Biochemist: The surface this nanobody covers takes in the target's amino terminus, stretches of helix and the loops beside them. The target is a bacterial carrier domain-containing protein, or possibly one domain of it.

Its sequence is: MIPLKEQIRAFVVESFLFGDTTRTIADDASLIENDIIDSTGILELVTFVEDSFGITVGDAEILPANFDSISKVAAFIASKRSATGPIAAVA

The starting nanobody is: QVQLQESGGGLVQPGGSLRLSCAASGGTLRNGLSSWVRQAPGEGREWVSSILGRFGVLFYADSVKGRFTIARDNVKNTLYLLMDSLKSDDTAVYYCAKEEYTAEVGDQIHWGQGTQVTVSS

Structure prediction before any mutation:
Amino acid sequence: MIPLKEQIRAFVVESFLFGDTTRTIADDASLIENDIIDSTGILELVTFVEDSFGITVGDAEILPANFDSISKVAAFIASKRSATGPIAAVA
Amino acid sequence: QVQLQESGGGLVQPGGSLRLSCAASGGTLRNGLSSWVRQAPGEGREWVSSILGRFGVLFYADSVKGRFTIARDNVKNTLYLLMDSLKSDDTAVYYCAKEEYTAEVGDQIHWGQGTQVTVSS
């Protein structure tokens, strides 16, 4: 289906660039330093991640290391899904 | 678990239009990724279009851009594909699919049974 990074990119373009597809965002580009998102934008991005990918983001996990680029968001989602699989419940 | 049932397929002439429906039960289409995927005879499945999350971010394959429109009715819990300007190479079985993730089960994809679309002169 659609690659995870492309799902994230589409949301960022729609929500923070107002649909401007002529503006290129590199996968590793800082969303904060490029003025694409601010503190309110971070919270919208967290909501999008929880809603779209079925994961829970704790307050301590809302960090630039997890959310400051398309690549970081994709890696964070992947790490959350790996850690919560059914096998993790087996002692 | 979400269950999906497609309808609205049929025989249509080139240049014609159809609207496919995918009724969901046992789960919601409001979150996660909901998709249309098609399979022509003797070929693999080809992704067509998707709608993502409650924000409704839309995606289209290049082969259908400008001709197909994906839509979702959250009240009826139904996914639609409006197909215009149909061509013979749009002939396929069309499936709807719902991707879900839960902590208990992990990643899952749920498929409908499919509806046949035939575009023939």

Structural biologist: Every structure and outcome here is a computed prediction, untested by experiment. Numbering runs sequentially along each chain and follows no antibody scheme. At the start, the binder's CDR2 loop lies across helices bearing the target's Gln7, Ala10, Phe11 and Phe48. CDR1 meets the target's Met1 and Asp51, framework Trp47 rests against the target's Ile2, and CDR3 reaches the target's Ile55, Arg81 and Thr84.

Biochemist: Take E99M with Y101E, both in CDR3. Glu99 touches the target's Met1. Tyr101 lies against the target's Ile55 and Arg81, hydrogen bonding to the Arg81 backbone and to Thr84. Suppose I claim this variant is predicted to bind better than the start. Do you agree?

Structural biologist: I disagree; it is predicted to bind worse, and its placement is uncertain. Glutamate might complement the target's Arg81 in charge, but it lacks the ring's broad surface. Either substitution could be responsible.

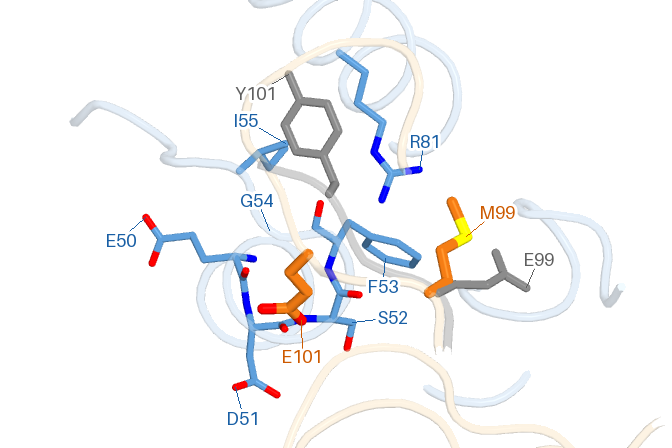
Y101E and E99M are laid onto the earlier pose near target Ile55 and Arg81, with old side chains gray, new ones orange and target residues blue. These views use one predicted model apiece and draw its polar contacts as dashes; the discussion ignores those that don't recur across predictions.

Biochemist: How would you label R30K with Y101T: gain, loss or neutral? Arg30 in CDR1 has no consistent partner, while Tyr101 has the contacts just described.

Structural biologist: A predicted loss, with no dependable binding geometry. Lysine keeps arginine's charge, so I suspect the exchange of a large ring for a short threonine, though the pair doesn't isolate it.

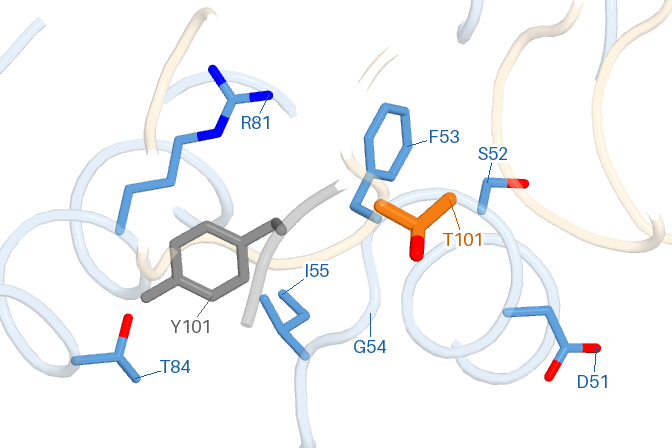
Y101T is shown beside target Gly54, Ile55, Arg81 and Thr84.

Biochemist: Would predicted binding be better or worse after F55R with D107L? Phe55 in CDR2 sits against the target's Phe11 and Phe48, and Asp107 in CDR3 forms a salt bridge with the target's Arg81.

Structural biologist: Worse, by prediction. The new contacts can't be trusted, but bringing a charge to an aromatic patch and removing one from a salt bridge could each be costly.

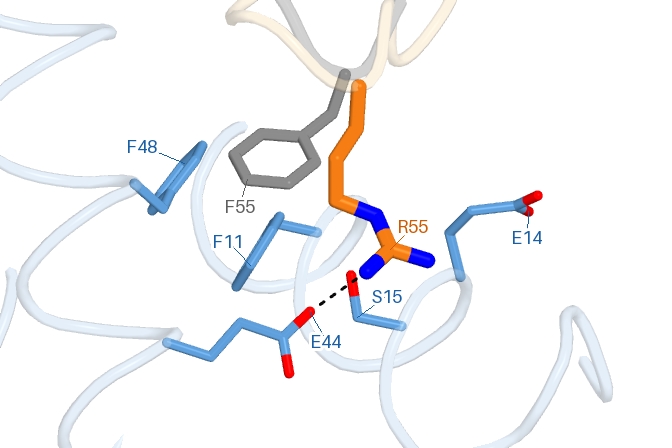
F55R appears with target Phe11, Glu14, Glu44 and Phe48.

Biochemist: In L33T with Y101E, Leu33 of CDR1 only grazes the target's Met1 and Gln7, and the ring beside the target's Ile55 is replaced. I claim it is predicted to beat the running best, still the starting design. Agree or disagree?

Structural biologist: Disagree; modelled binding is worse, and no clear arrangement emerges. Y101E now features in two losing pairs, which casts suspicion on it without clearing Thr33.

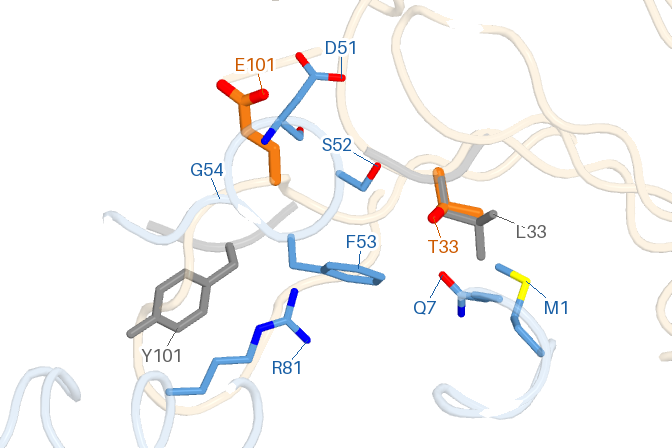
Y101E and L33T are laid onto the earlier pose among target Met1, Gln7, Gly54 and Arg81.

Biochemist: Gain, loss or neutral for V105Y with G106V? In CDR3, Val105 has no regular target contact and Gly106 just brushes the target's Pro86.

Structural biologist: A computed loss, with the binder's position unresolved. The contacts don't explain it. Glycine allows backbone shapes that valine resists, so an altered loop is one possibility.

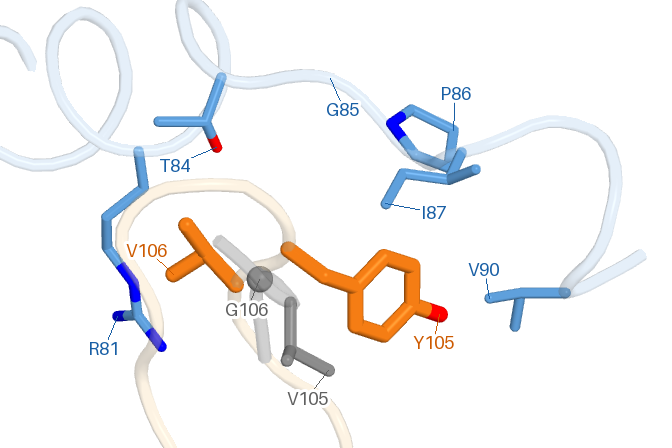
V105Y and G106V are shown near target Thr84, Gly85 and Pro86.

Biochemist: Better or worse after R30Y alone, given that the binder's Arg30 has no lasting hold on the target?

Structural biologist: Neither; predicted binding is similar. Tyrosine finds no steady partner either, which probably explains the indifference. The substitution isn't kept.

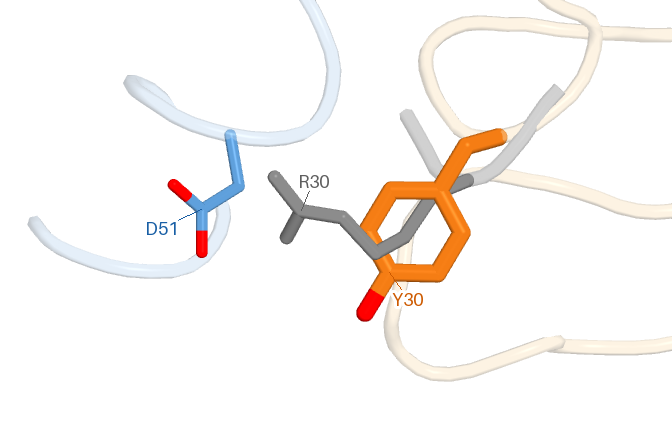
R30Y is shown with target Asp51.

Biochemist: Consider Y101L with A103R. Tyr101 leans on the target's Ile55 and Arg81, while Ala103 in CDR3 skims the target's Thr84 and Gly85. Would you agree that this is modelled as a better binder?

Structural biologist: No, it is expected to bind worse, and it has no reliable placement. Leucine's hydrophobicity may be no substitute for a flat ring, or the new arginine may be unwelcome near the target's positive Arg81.

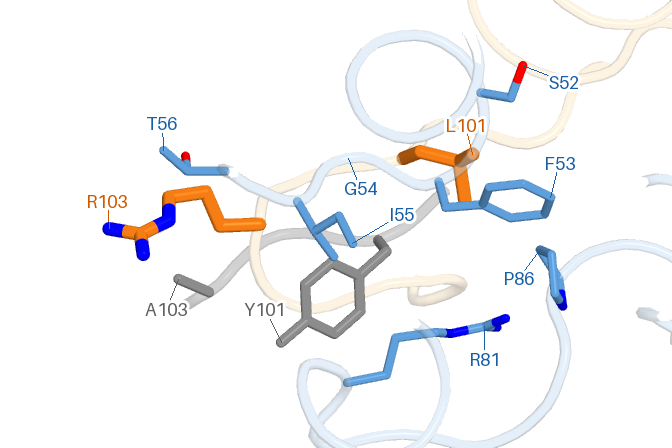
Y101L and A103R appear beside target Ile55, Arg81 and Pro86.

Biochemist: Label G32Q with Y101D. Gly32 in CDR1 lightly touches the target's Asp51 and Ser52, and Tyr101 again starts against the target's Ile55 and Arg81.

Structural biologist: Loss, in the prediction, with contacts too uncertain to read. Aspartate is short and charged, a poor likeness of tyrosine, but this pair alone can't tell us what each substitution does.

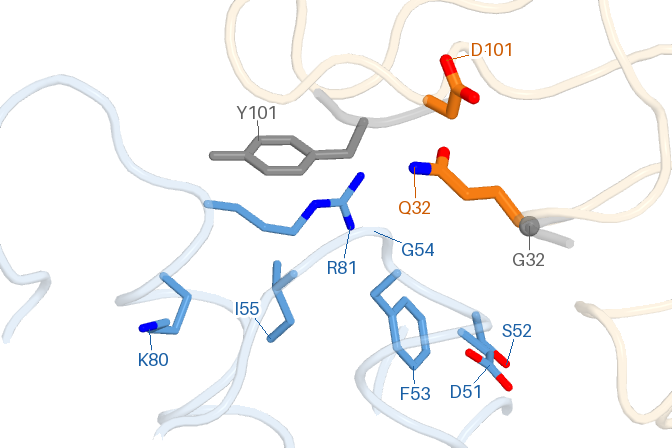
Y101D and G32Q are shown with target Asp51, Ser52, Ile55 and Arg81.

Biochemist: Is the nanobody predicted to bind better or worse with E99R and D107W? Glu99 contacts the target's Met1, and Asp107 pairs with the target's Arg81.

Structural biologist: Worse, apparently, and the computed complex is poorly defined. CDR3 gives up two negative charges and gains a positive one, which plausibly suits the target's Arg81 badly.

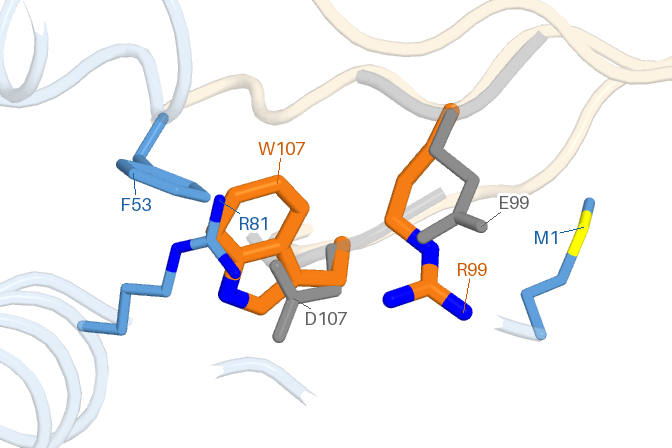
D107W and E99R are laid onto the earlier pose beside target Met1, Phe53 and Arg81.

Biochemist: My claim is that L33F with F59W is a predicted improvement on the running best. Leu33 grazes the target's Met1 and Gln7, and Phe59 in CDR2 covers the target's Ile2 and Ala10. Agree?

Structural biologist: Disagree; predicted binding falls, with no convincing fit. Both residues stay hydrophobic but grow, so crowding near the target's amino terminus is a reasonable guess.

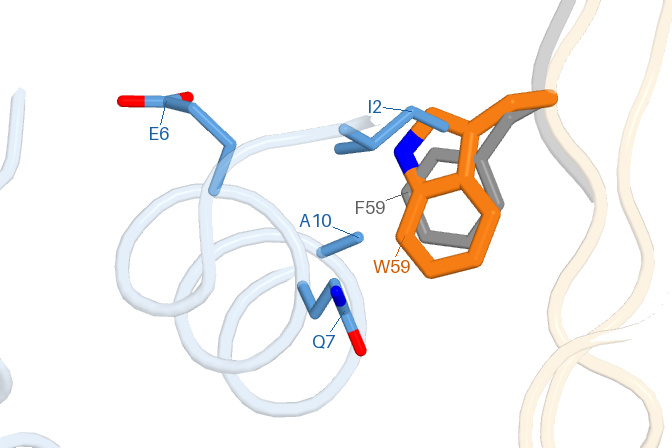
F59W is shown with target Ile2, Glu6, Gln7 and Ala10.

Biochemist: Which label goes on F55R with E104D? Phe55 meets the target's Phe11 and Phe48, while Glu104 in CDR3 has no stable contact.

Structural biologist: A modelled loss, again without a trustworthy pose. E104D is conservative, and F55R recurs in a losing pair, so I infer that those target rings prefer an aromatic neighbor. Arg55 isn't isolated, though.

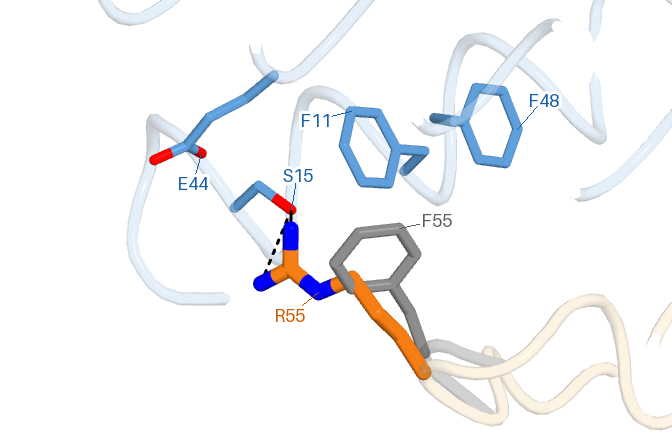
F55R appears near target Phe11, Ser15, Glu44 and Phe48.

Biochemist: And F55Y alone, starting from those same contacts with the target's Phe11 and Phe48: better or worse?

Structural biologist: Neither; it is predicted to be about equal. Keeping the ring may be enough, but the pose is uncertain, so I can't say where the hydroxyl goes. Phe55 stays.

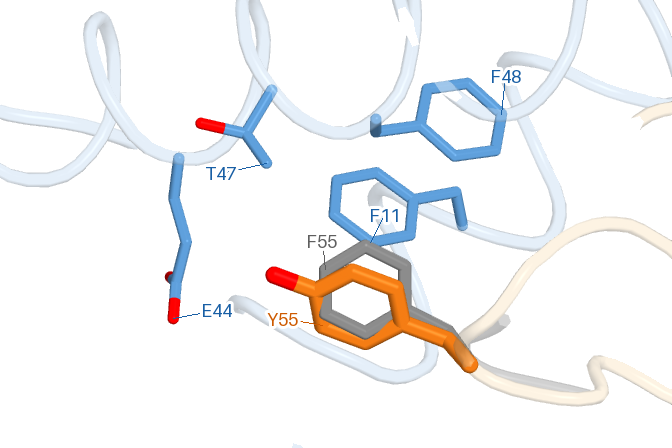
F55Y is shown among target Phe11, Glu44, Thr47 and Phe48.

Biochemist: Now L52Q with Y101T. Leu52 in CDR2 nestles against the target's Gln7, Phe48 and Ser52, and Tyr101 against its Ile55 and Arg81. If I say this is expected to be a better binder, do you agree?

Structural biologist: I don't; computed binding is worse, with no settled orientation. Both substitutions trade nonpolar surface for polar groups, which could loosen packing at either site.

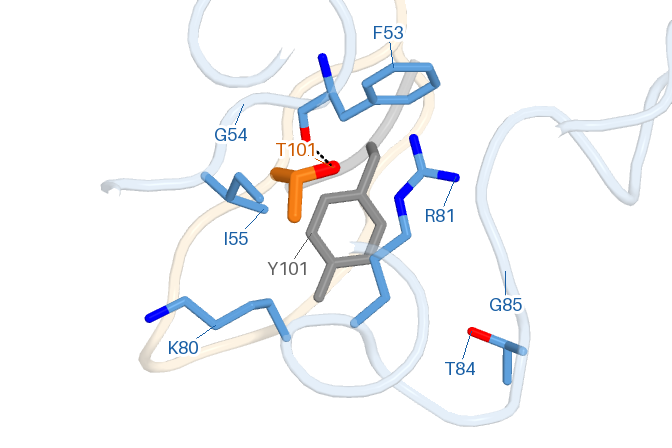
Y101T appears with target Ile55, Lys80, Arg81 and Thr84.

Biochemist: Gain, loss or neutral for G32Q by itself? Gly32 makes only glancing contact with the target's Asp51 and Ser52.

Structural biologist: A large predicted gain, and this becomes the running best. Gln32 forms a backbone-to-backbone hydrogen bond with the target's Asp51 and rests against Ser52, while the binder's Phe55 picks up the target's Thr47. Since that bond uses the main chain, glutamine may help by steadying a flexible loop as well as adding surface. The earlier loss with G32Q and Y101D now points to Asp101.

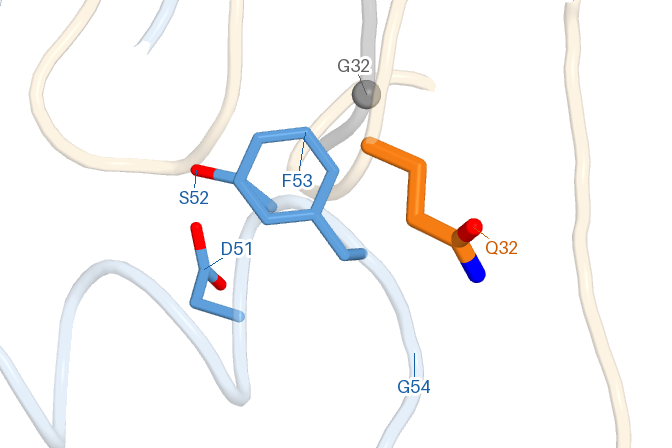
G32Q is shown beside target Asp51, Ser52, Phe53 and Gly54.

Biochemist: Q32Y replaces that glutamine, with its bond to the target's Asp51 and its contact with Ser52. I claim it is predicted to bind better than the running best. Agree or disagree?

Structural biologist: Disagree; it is predicted to bind far worse. Tyr32 touches the target's Ser52, Phe53 and Gly54, and its backbone bond moves to Ser52. The binder's Leu33 gains the target's Ile2, but the binder's Arg54 loses its backbone hydrogen bond to Asp51, and Tyr101 leaves the target's Gly54 and Ile55. The bulky ring seems to win its contacts at its neighbors' expense.

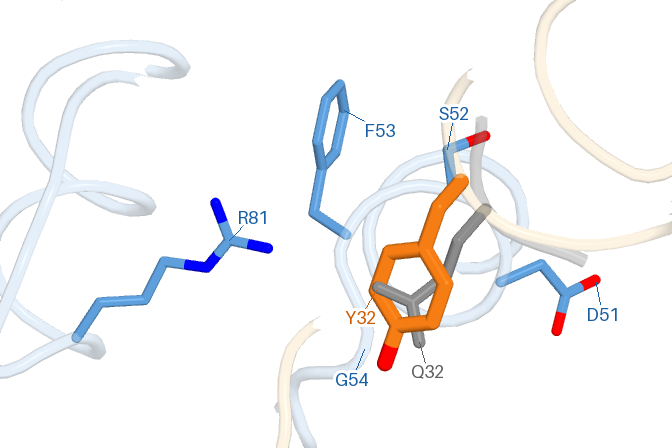
Q32Y appears with target Asp51, Ser52, Phe53, Gly54 and Arg81.

Biochemist: How do you label S35L with Y101V? In the running best, Ser35 of CDR1 just reaches the target's Met1, and Tyr101 lies along the target's Gly54, Ile55 and Arg81.

Structural biologist: A large computed loss. Leu35 has no consistent contact, and Val101 merely brushes the target's Gly54. Valine looks too short to span the surface the ring covers, although Leu35 may contribute.

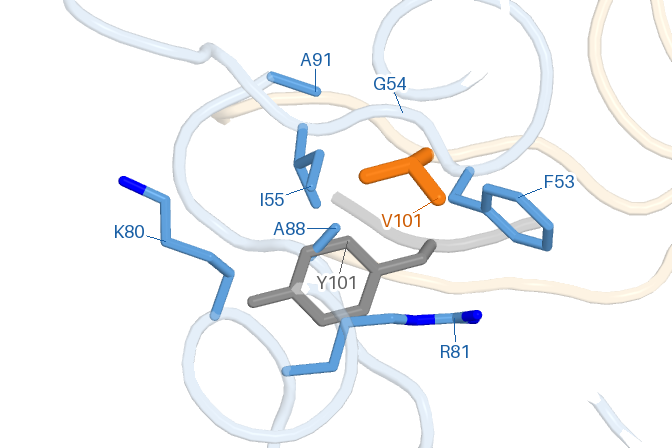
Y101V is shown near target Gly54, Ile55 and Arg81.

Biochemist: Is the G106R variant predicted to bind better or worse? Gly106 has no steady partner in the running best.

Structural biologist: Far worse, the prediction says. Arg106 hydrogen bonds to the target's Thr84 and touches Gly85, yet the binder's Tyr101 loses the target's Gly54. As with the pair containing G106V, removing glycine may distort CDR3, at a cost the new contacts don't repay.

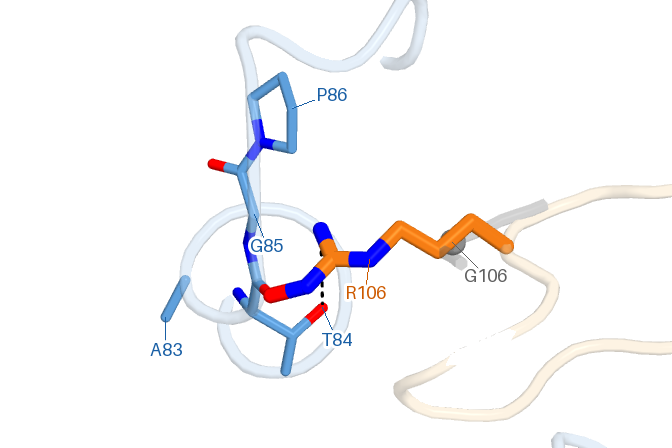
G106R appears beside target Ala83, Thr84, Gly85 and Pro86.

Biochemist: Take Y101W with A103E. Tyr101 contacts the target's Gly54, Ile55 and Arg81, while Ala103 now has no regular contact. I claim this variant is modelled as the better binder. Agree?

Structural biologist: Agree; it is predicted to bind better, and both substitutions join Gln32 in the running best. Trp101 keeps those contacts and extends to the target's Gly85, Glu103 meets the target's Thr84, and framework Val37 gains the target's Met1. A broader ring plausibly covers this surface more fully, though the credit can't be divided between the substitutions.

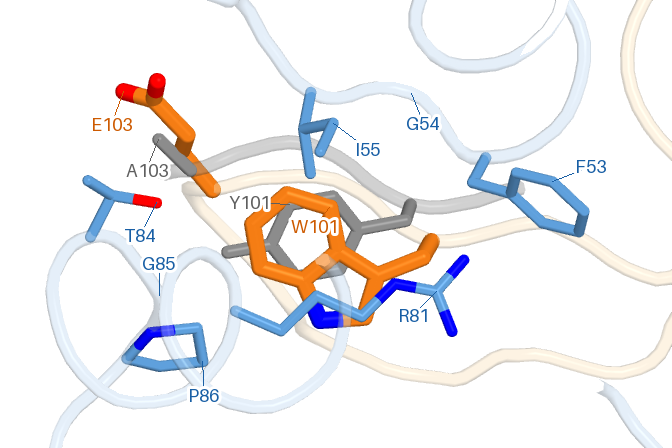
Y101W and A103E are shown with target Gly54, Ile55, Arg81, Thr84 and Gly85.

Biochemist: Gain, loss or neutral for L33M with D107E? Leu33 now rests on the target's Ile2, and Asp107 holds its salt bridge to the target's Arg81.

Structural biologist: A predicted gain, and both are kept. Met33 touches the target's Gln7 as well as Ile2, and Glu107 preserves the salt bridge. Flexible methionine may fit more closely than branched leucine, and the longer acid may reach its partner more easily, but either could account for the result.

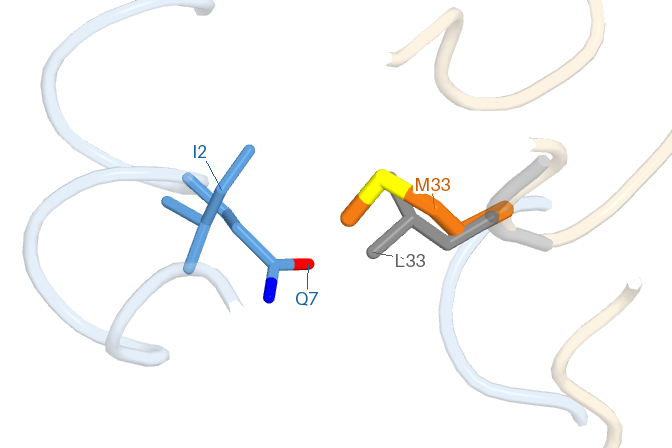
L33M is shown beside target Ile2 and Gln7.

Biochemist: Which design comes out best overall?

Structural biologist: The one carrying G32Q, L33M, Y101W, A103E and D107E. It is predicted to bind far better than the start, and its interface is modelled with confidence.

Its sequence is: QVQLQESGGGLVQPGGSLRLSCAASGGTLRNQMSSWVRQAPGEGREWVSSILGRFGVLFYADSVKGRFTIARDNVKNTLYLLMDSLKSDDTAVYYCAKEEWTEEVGEQIHWGQGTQVTVSS

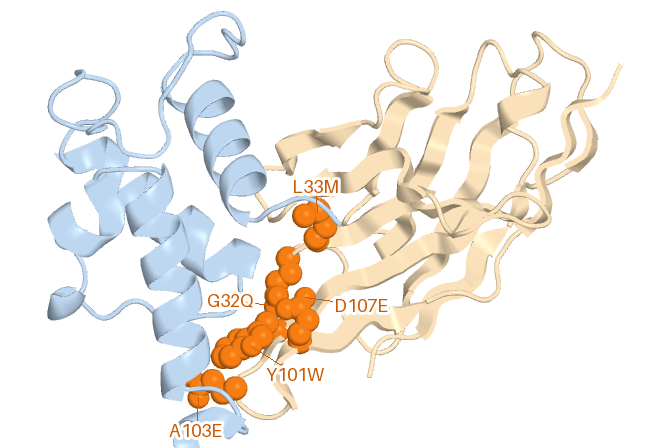
The whole final complex is shown with the target pale blue, the binder pale orange and the side chains that differ from the start as orange spheres.

Biochemist: So what does this target want from a binder?

Structural biologist: The predictions favor glutamine at binder position 32, with its backbone bonded to the target's Asp51; that is the clearest gain from a single substitution. They favor a large aromatic at 101 across the target's Gly54, Ile55 and Arg81, and an acid at 107 to pair with that arginine. Methionine at 33 and glutamate at 103 also fit, though like Trp101 and Glu107 they arrive only in pairs.

In CDR2, the favored design keeps hydrophobic Leu52, Phe55, Val57 and Phe59 over the target's helices, with a ring at 55 facing the target's Phe11 and Phe48. Framework Val37 and Trp47 cover the target's amino terminus, while binder position 30 seems to matter little.

The predictions argue against tyrosine at 32 and against replacing Gly106. Less directly, through paired substitutions, they discourage nonaromatic residues at 101, arginine at 55, losing the acid at 107, and enlarging 33 and 59 together. New contacts appear to help here only when the neighboring ones survive.